Designing an antibody Fv against an anti-sigma factor antagonist

The target is an anti-sigma factor antagonist from Pseudomonadota, possibly a single domain of it.

Target: MMQVDVRDDAGIVLIEPTGDIDGKTAPDFQDQVLVRVQPGARIVLNLARVPFMSSAGLRSMLLIYREAKSRGAKVVLAQVNKDIRGSMSATGFLSFFVVCDSVQDGMREAGG

Starting Fv: VH: EVKLQESGPSLVKPSQTLSLTCSVTGDSDPDSAWSWIRQFPGNRLEYMGFVYSSGRTYYNPSLKSRISITRDTSKNQYYLDLNSVTTEDTAVYYCANDGSAYWGQGTTVTVSS VL: DIELTQSPATLSVTPGNSVSISCRASQSLSDDSLGALLFWYQQKSHESPRLLIKYVDILESGIPSRFSGSGSGTDFTLSINSVETEDLAVYFCQQAEDFKFTFGGGTKLEIK

Modelled complex:
């Protein structure tokens, strides 16, 4: 079971998973994020506490991207480590999301 | 825009090491992964491996004992070394980026005595 | 490794007609239609491959809308509606499960 902290900050939903996103945790991670992807939602997904993301995690991110696009929601990523960025780059995934270096920048991007 | 250019020898003798350079110009993500892909006579494509900005690599298991992919970020260059080549390594070699959205023009390498 | 088998190997078409190219995986790439890490490339004579479609059905920027992708599980399709003479090329599928990238053998599209 993966810990996912969620809070609302000025109309922006901040989602902070902790731990690896792999074949064991990706379904739970995905379900917890998707329930927040409401029409017009503004979401920052802070990956500061996510050391590793497998291809199963990328599938979950792809489903999150598709749902957000379908519902006119905006999902911004923050604090993505270099290994995860590399994996996203190798699969052409980075162009789907705006990636920010800080949660503060992510909040600004999601609010805009 | 990102532009990639492969360079290196066009002819290598069997048992030698094939060494290629990918030079990158334009705006590139410093945290990108950089890939090497080759195309054999008859069009078959083979993914060889990639390197992250951190230097971490992933290699195709069929090449793992012979391949090395490295980088020099100060020169914005990425390198392929393939050891102990045979005529079966004759191919066009490409570097690529962003899930292979950007490809170099390719460089033809013939392995022959 | 996951083997990708493309069919047909060669396809001849009159401009204006539509075609479909099949890519079959030796193992399921996803249990749902939207989670597969499957890509399509076009390669014209004497050129580098060009990415057409990411993640089954997402067109790469700048690719004409007459190209589309579909499929799930083991069976995936590239469709070209109203083929144009510039579409003369070899088409490849590629998968990225567990970052163990493999390509299909290619399908050559010829113009009658």
């Amino acid at each position: 079971m993966m810990q996912v902290d969620v809070r609302d900050d000025a109309g922006i939903v901040l989602i902070e998973p902790t731990g690896d996103i792999d074949g064991k945790t990706a379904p739970d991670f995905q379900d917890q994020v998707l329930v927040r992807v409401q029409p017009g939602a503004r979401i920052v997904l802070n990956l500061a506490r996510v050391p590793f993301m497998s291809s199963a995690g990328l599938r979950s991110m792809l489903l999150i991207y598709r749902e957000a696009k379908s519902r006119g929601a905006k999902v911004v990523l923050a604090q993505v480590n270099k290994d995860i960025r590399g994996s996203m780059s190798a699969t052409g995934f980075l162009s789907f999301f705006v990636v920010c270096d800080s949660v503060q920048d992510g909040m600004r991007e999601a609010g805009g | 825009e990102v532009k990639l250019q492969e360079s290196g020898p066009s002819l290598v003798k069997p048992s030698q090491t094939l060494s290629l350079t990918c030079s990158v110009t334009g705006d590139s993500d410093p945290d990108s992964a950089w890939s090497w892909i080759r195309q054999f006579p008859g069009n078959r494509l083979e993914y060889m491996g990639f390197v992250y900005s951190s230097g971490r690599t992933y290699y195709n298991p069929s090449l793992k004992s012979r391949i090395s992919i490295t980088r020099d970020t100060s020169k914005n260059q990425y390198y392929l070394d393939l050891n102990s080549v045979t005529t079966e390594d004759t191919a066009v070699y490409y570097c690529a980026n962003d899930g292979s959205a950007y490809w170099g023009q390719g460089t033809t390498v013939t392995v022959s005595s | 490794d996951i083997e990708l088998t493309q069919s047909p190997a060669t396809l001849s078409v009159t401009p204006g007609n539509s075609v479909s190219i099949s890519c079959r995986a030796s193992q399921s790439l996803s249990d749902d239609s939207l989670g597969a890490l499957l890509f399509w490339y076009q390669q014209k004579s004497h050129e580098s491959p060009r990415l057409l479609i990411k993640y089954v059905d997402i067109l790469e920027s700048g690719i004409p809308s007459r190209f589309s992708g579909s499929g799930s599980g083991t069976d995936f399709t590239l469709s070209i509606n109203s083929v144009e003479t510039e579409d003369l090329a070899v088409y490849f599928c590629q998968q990225a499960e567990d970052f163990k990238f493999t390509f299909g053998g290619g399908t050559k599209l010829e113009i009658k």

The site is mostly helical, spanning roughly F52 to R66 and K82 to F96. Binder residues are marked HC (heavy chain) or LC (light chain) and numbered sequentially along each; unmarked residues belong to the target. All structures and outcomes here are model predictions, and none was measured. Each mutant is made from, and compared with, the running best.

Mutant 1. What do HC Y52T and HC S54T do? In CDR-H2, the tyrosine packs against D83, G86 and S87 and hydrogen-bonds to S87, while the serine grazes D83. Result: predicted affinity is higher, and this becomes the running best. Both threonines hydrogen-bond to D83, and HC T54 also packs against K82. Short hydroxyl side chains appear to suit this carboxylate.

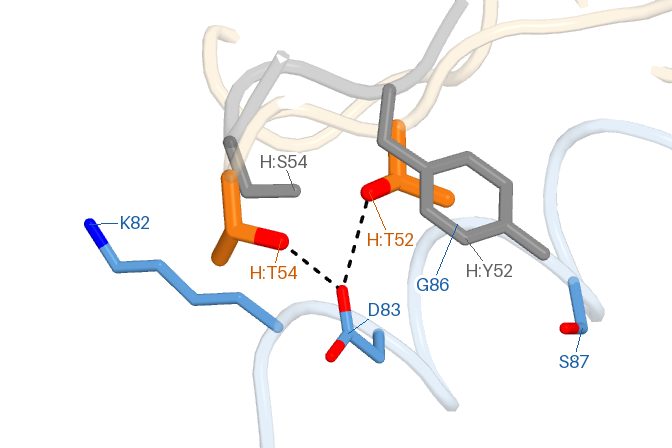
HC Y52T and HC S54T beside K82, D83, G86 and S87, with old side chains gray, new ones orange and target residues blue. These views use one predicted model apiece and draw its polar contacts as dashes; only those that persist from model to model count as bonds in the text.

Mutant 2. How do HC Y58W and LC F99Y fare? The tyrosine brushes F52 and S87; the CDR-L3 phenylalanine packs against S54, S55, L58, S87 and T91. Result: the pair is expected to reduce affinity. HC W58 makes no steady contact, and LC Y99 bonds to the M53 backbone but loses S55. Burying its hydroxyl may cost more than the bond returns.

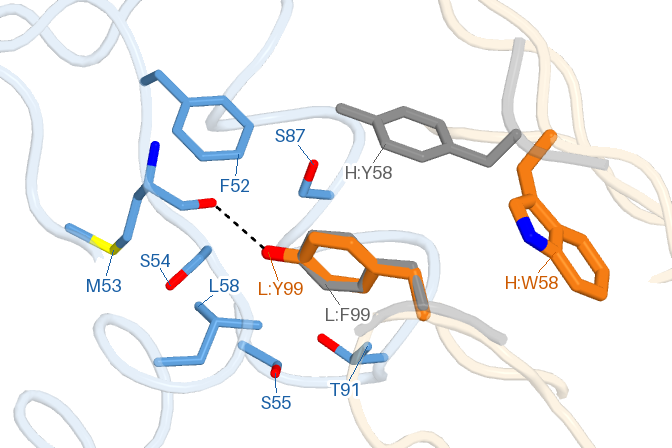
LC F99Y and HC Y58W near F52, M53, S55, L58 and S87.

Mutant 3. What follows from HC S32A and HC G99P? The serine skims S89, and the CDR-H3 glycine forms a backbone-to-backbone hydrogen bond with it. Result: predicted affinity is about the same, so the running best stays. Proline, lacking a backbone NH, loses the bond but packs against A90 and T91, perhaps an even trade.

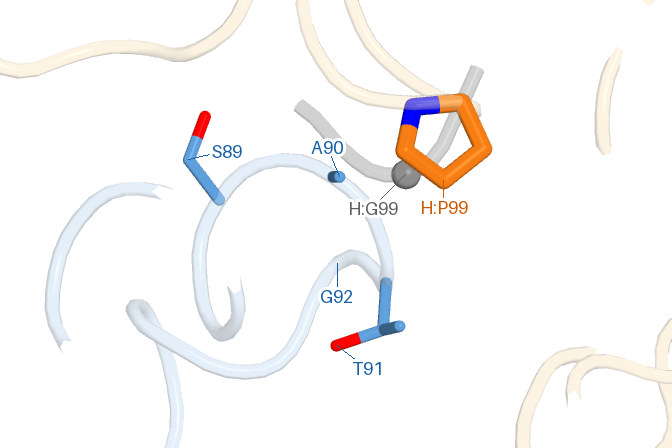
HC G99P beside S89, A90 and T91.

Mutant 4. What about LC F99L with LC F101Y? The first ring covers the patch around L58, and the second rests on A90 and T91. Result: predicted affinity is far lower. LC L99 only grazes S87 and T91, while LC Y101 swaps packing for a hydrogen bond to the A90 backbone. Lost nonpolar contact is the likely cost.

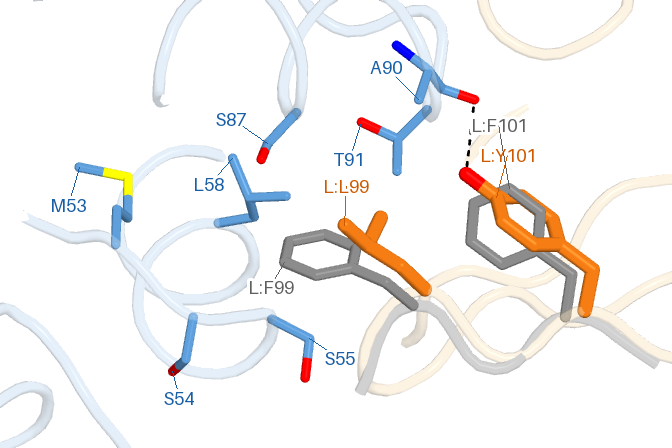
LC F99L and LC F101Y near L58, S87, A90 and T91.

Mutant 5. How does the binder respond to LC L37A and LC Y55D? The CDR-L1 leucine lies against S55 and R59. The CDR-L2 tyrosine packs against L62, F93 and F96 and bonds to the T91 backbone. Result: these are expected to reduce affinity greatly. LC A37 touches F93 instead; LC D55 gains a salt bridge to R66 but loses F93 and T91. Shrinking both side chains probably leaves this surface poorly covered.

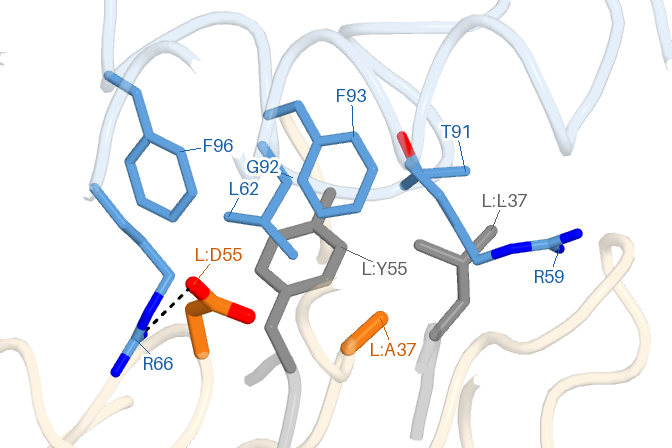
LC Y55D and LC L37A near R59, L62, R66, F93 and F96.

Mutant 6. What happens with LC D98E and LC F99L? The aspartate bonds to S55 through both backbone and side chain, next to the ring covering L58. Result: predicted affinity is lower. LC E98 keeps only the backbone bond, and LC L99 again makes only glancing contact, suggesting that leucine cannot fill the ring's space.

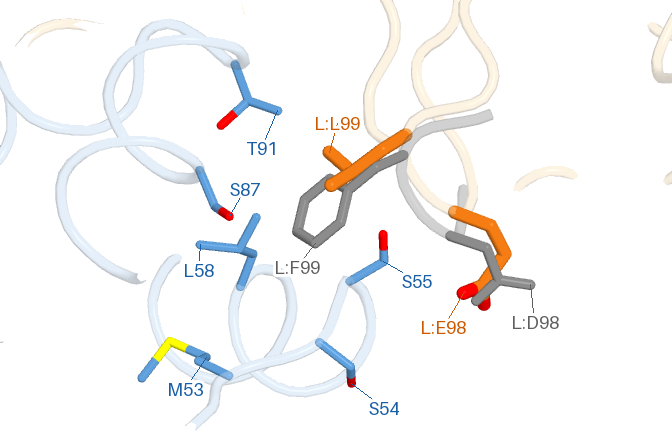
LC F99L and LC D98E near S55, L58, S87 and T91.

Mutant 7. Where do HC T52W and LC F101I lead? The threonine bonds to D83 and touches G86; the phenylalanine sits on A90 and T91. Result: a large drop in affinity is predicted. HC W52 packs against D83, G86 and S87, but both threonine bonds to D83 vanish, and LC I101 has no steady contact. Either loss could be responsible.

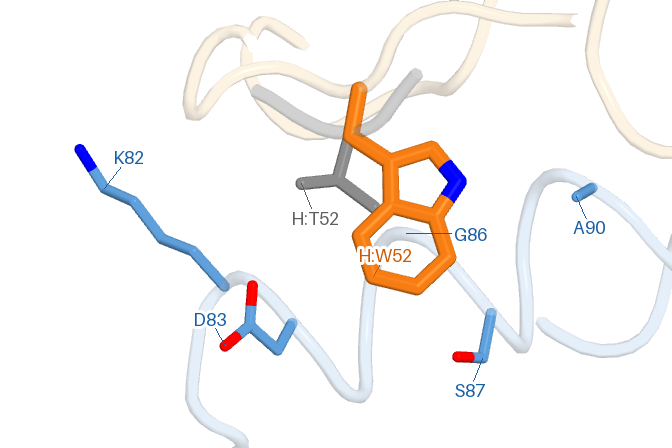
HC T52W beside D83, G86 and S87.

Mutant 8. What is the effect of HC T54V and LC E97F? The threonine touches K82 and bonds to D83; the glutamate bonds to S55 and forms a salt bridge with R59. Result: affinity is predicted to be lower. HC V54 retains only K82, and LC F97 merely packs against R59. Both charged target residues seem to prefer polar partners.

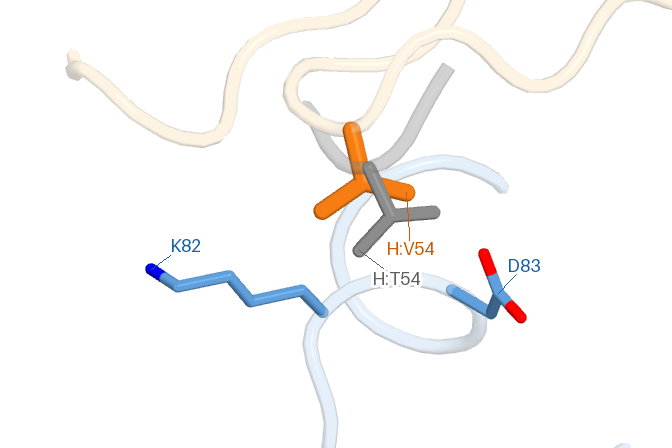
HC T54V beside K82 and D83.

Mutant 9. How do HC Y58M and LC F99W compare? The tyrosine lightly touches F52 and S87, and the phenylalanine fills the L58 patch. Result: they are expected to reduce affinity. HC M58 has no steady contact, while LC W99 keeps the phenylalanine's partners. Bonds from HC T52 to D83 and LC L34 to R66 disappear, so the larger ring may shift the fit.

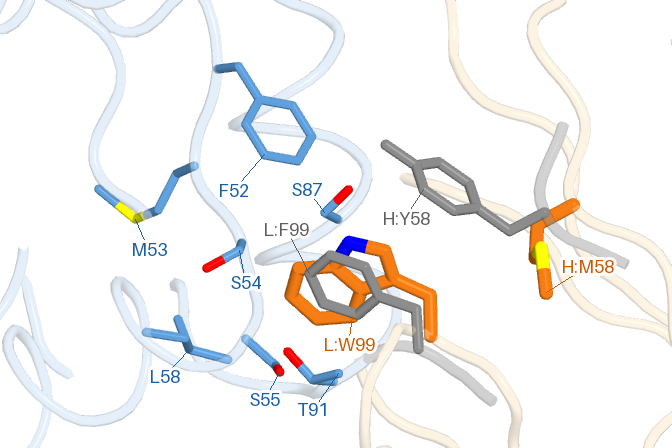
LC F99W and HC Y58M near F52, L58, S87 and T91.

Mutant 10. What comes of HC G99R and LC Y55E? The glycine bonds to the S89 backbone; the tyrosine contacts L62, R66, T91, F93 and F96. Result: predicted affinity is essentially unchanged, and neither mutation is kept. HC R99 preserves the backbone bond. LC E55 loses the T91 bond but still packs against L62, F93 and F96, so reach may matter more here than a ring.

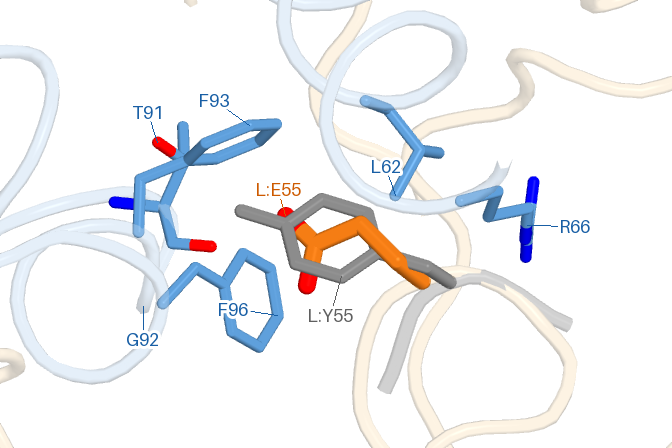
LC Y55E near L62, R66, F93 and F96.

Mutant 11. What do HC R56K and HC S100D bring? The arginine packs against D83, and the serine has no steady target contact. Result: the pair is expected to enhance affinity and becomes the running best. HC K56 still touches D83, HC D100 makes no steady contact, and LC Y55 gains packing on T91. These small differences do not clearly explain the outcome.

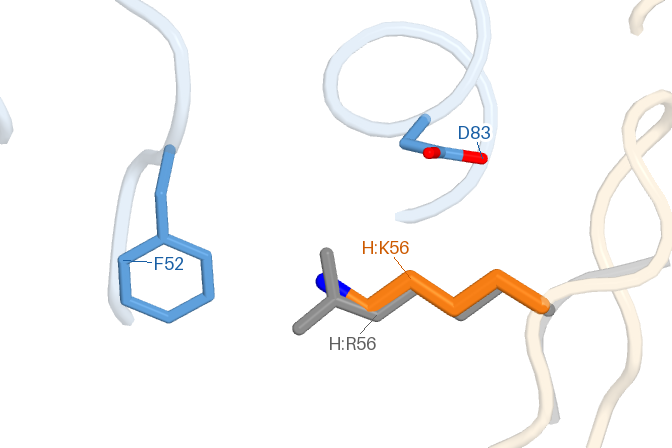
HC R56K near F52 and D83.

Mutant 12. What if HC A33W joins LC I58M? The CDR-H1 alanine packs against G86 and A90, its backbone bonding to S89; the isoleucine touches R66 and F96. Result: predicted affinity is lower. LC M58 adds L62 and Y65, but HC W33 loses the S89 bond, and HC F50 and HC T52 lose contacts. The tryptophan probably crowds its neighbours.

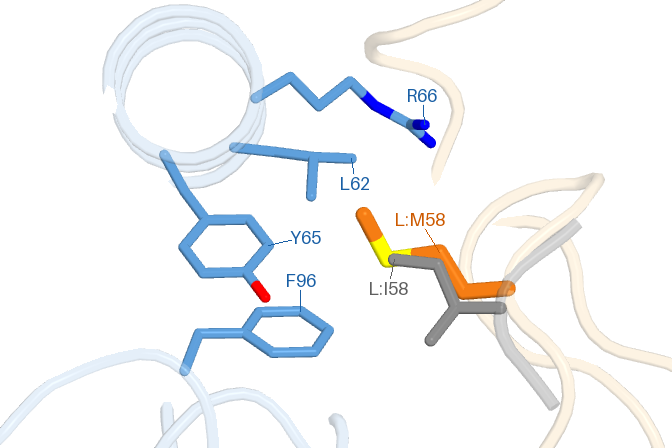
LC I58M beside L62, Y65, R66 and F96.

Mutant 13. How do HC G99N and LC F99N perform? The glycine bonds to S89, and the phenylalanine packs from S54 across to T91. Result: predicted affinity falls sharply. HC N99 keeps its bond and adds packing on S89 and L94, whereas LC N99 offers just a hydrogen bond to S87. Since HC position 99 tolerates other replacements, the missing ring is the likelier cause.

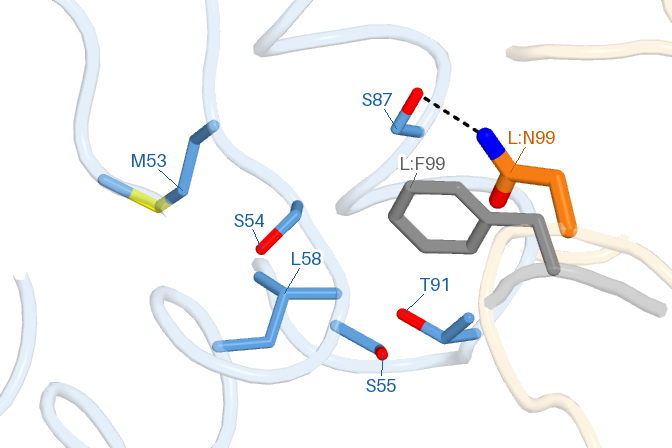
LC F99N near S54, S55, L58, S87 and T91.

Mutant 14. What changes with HC A33K and LC L34V? The alanine sits against G86, S89 and A90; the leucine now only brushes L62 and L63. Result: much lower affinity is expected. LC V34 packs against L63 and R66, but HC K33 keeps only A90, and HC T52 loses D83 and G86. As with tryptophan, there seems too little room at HC position 33.

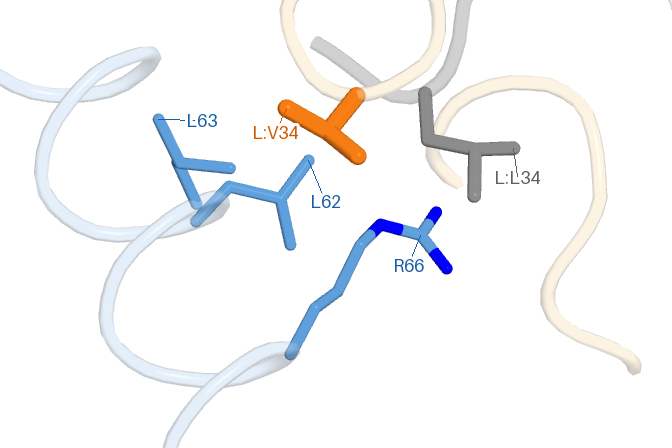
LC L34V beside L62, L63 and R66.

Mutant 15. What results from LC L34G and LC L37I? The first leucine grazes L62 and L63, and the second packs against S55 and R59. Result: predicted affinity is higher, making this the running best. The LC G34 backbone bonds to R59 and R66, LC I37 adds T91, and LC S30 and LC S33 engage R59. Glycine's flexibility may let CDR-L1 settle closer, though neither mutation is tested alone.

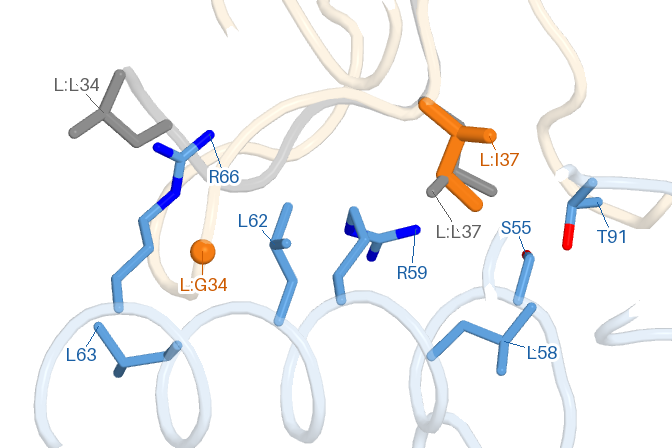
LC L34G and LC L37I near S55, R59, R66 and T91, with the old binder laid onto the new pose.

Mutant 16. How do LC D57T and LC E97Y turn out? The aspartate forms a salt bridge with R66; the glutamate forms one with R59 and bonds to S55. Result: the pair is expected to reduce affinity markedly. LC T57 hydrogen-bonds to R66 and LC Y97 packs against R59. Although LC D31 picks up R59, losing both original salt bridges probably outweighs that.

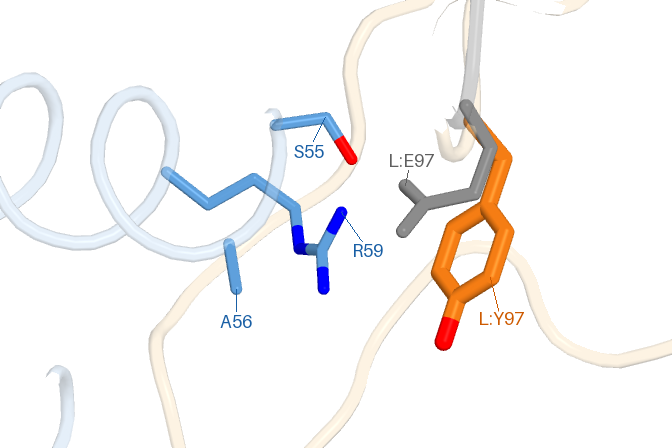
LC E97Y beside S55, A56 and R59.

The overall best is mutant 15, carrying HC Y52T, HC S54T, HC R56K, HC S100D, LC L34G and LC L37I. Its predicted affinity is far higher than the starting design's, and its interface is modelled with confidence.

Final Fv: VH: EVKLQESGPSLVKPSQTLSLTCSVTGDSDPDSAWSWIRQFPGNRLEYMGFVTSTGKTYYNPSLKSRISITRDTSKNQYYLDLNSVTTEDTAVYYCANDGDAYWGQGTTVTVSS VL: DIELTQSPATLSVTPGNSVSISCRASQSLSDDSGGAILFWYQQKSHESPRLLIKYVDILESGIPSRFSGSGSGTDFTLSINSVETEDLAVYFCQQAEDFKFTFGGGTKLEIK

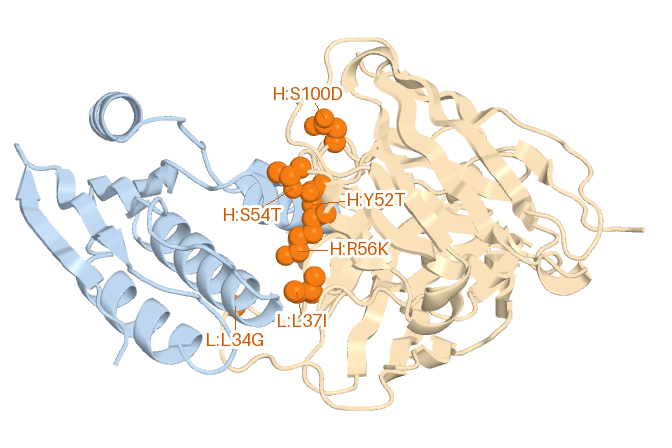
The final complex, with the target pale blue, the binder pale orange and side chains that differ from the start as orange spheres.

What does this target want? Every mutant pairs two mutations, so preferences at single positions are inferences. The predictions favor phenylalanine at LC 99, over L58 and S87, and at LC 101, over A90 and T91. They favor threonines at HC 52 and HC 54 for D83, and acids at LC 97 and LC 57 for R59 and R66. In CDR-L1 they favor LC G34 with LC I37, while LC 55 appears to need enough length to reach F93. HC D29 and HC D31 pair with R85 in the final model but are never varied.

The predictions argue against bulk at HC 33, against replacing either CDR-L3 phenylalanine, and against trading the salt bridges or D83 hydrogen bonds for packing alone.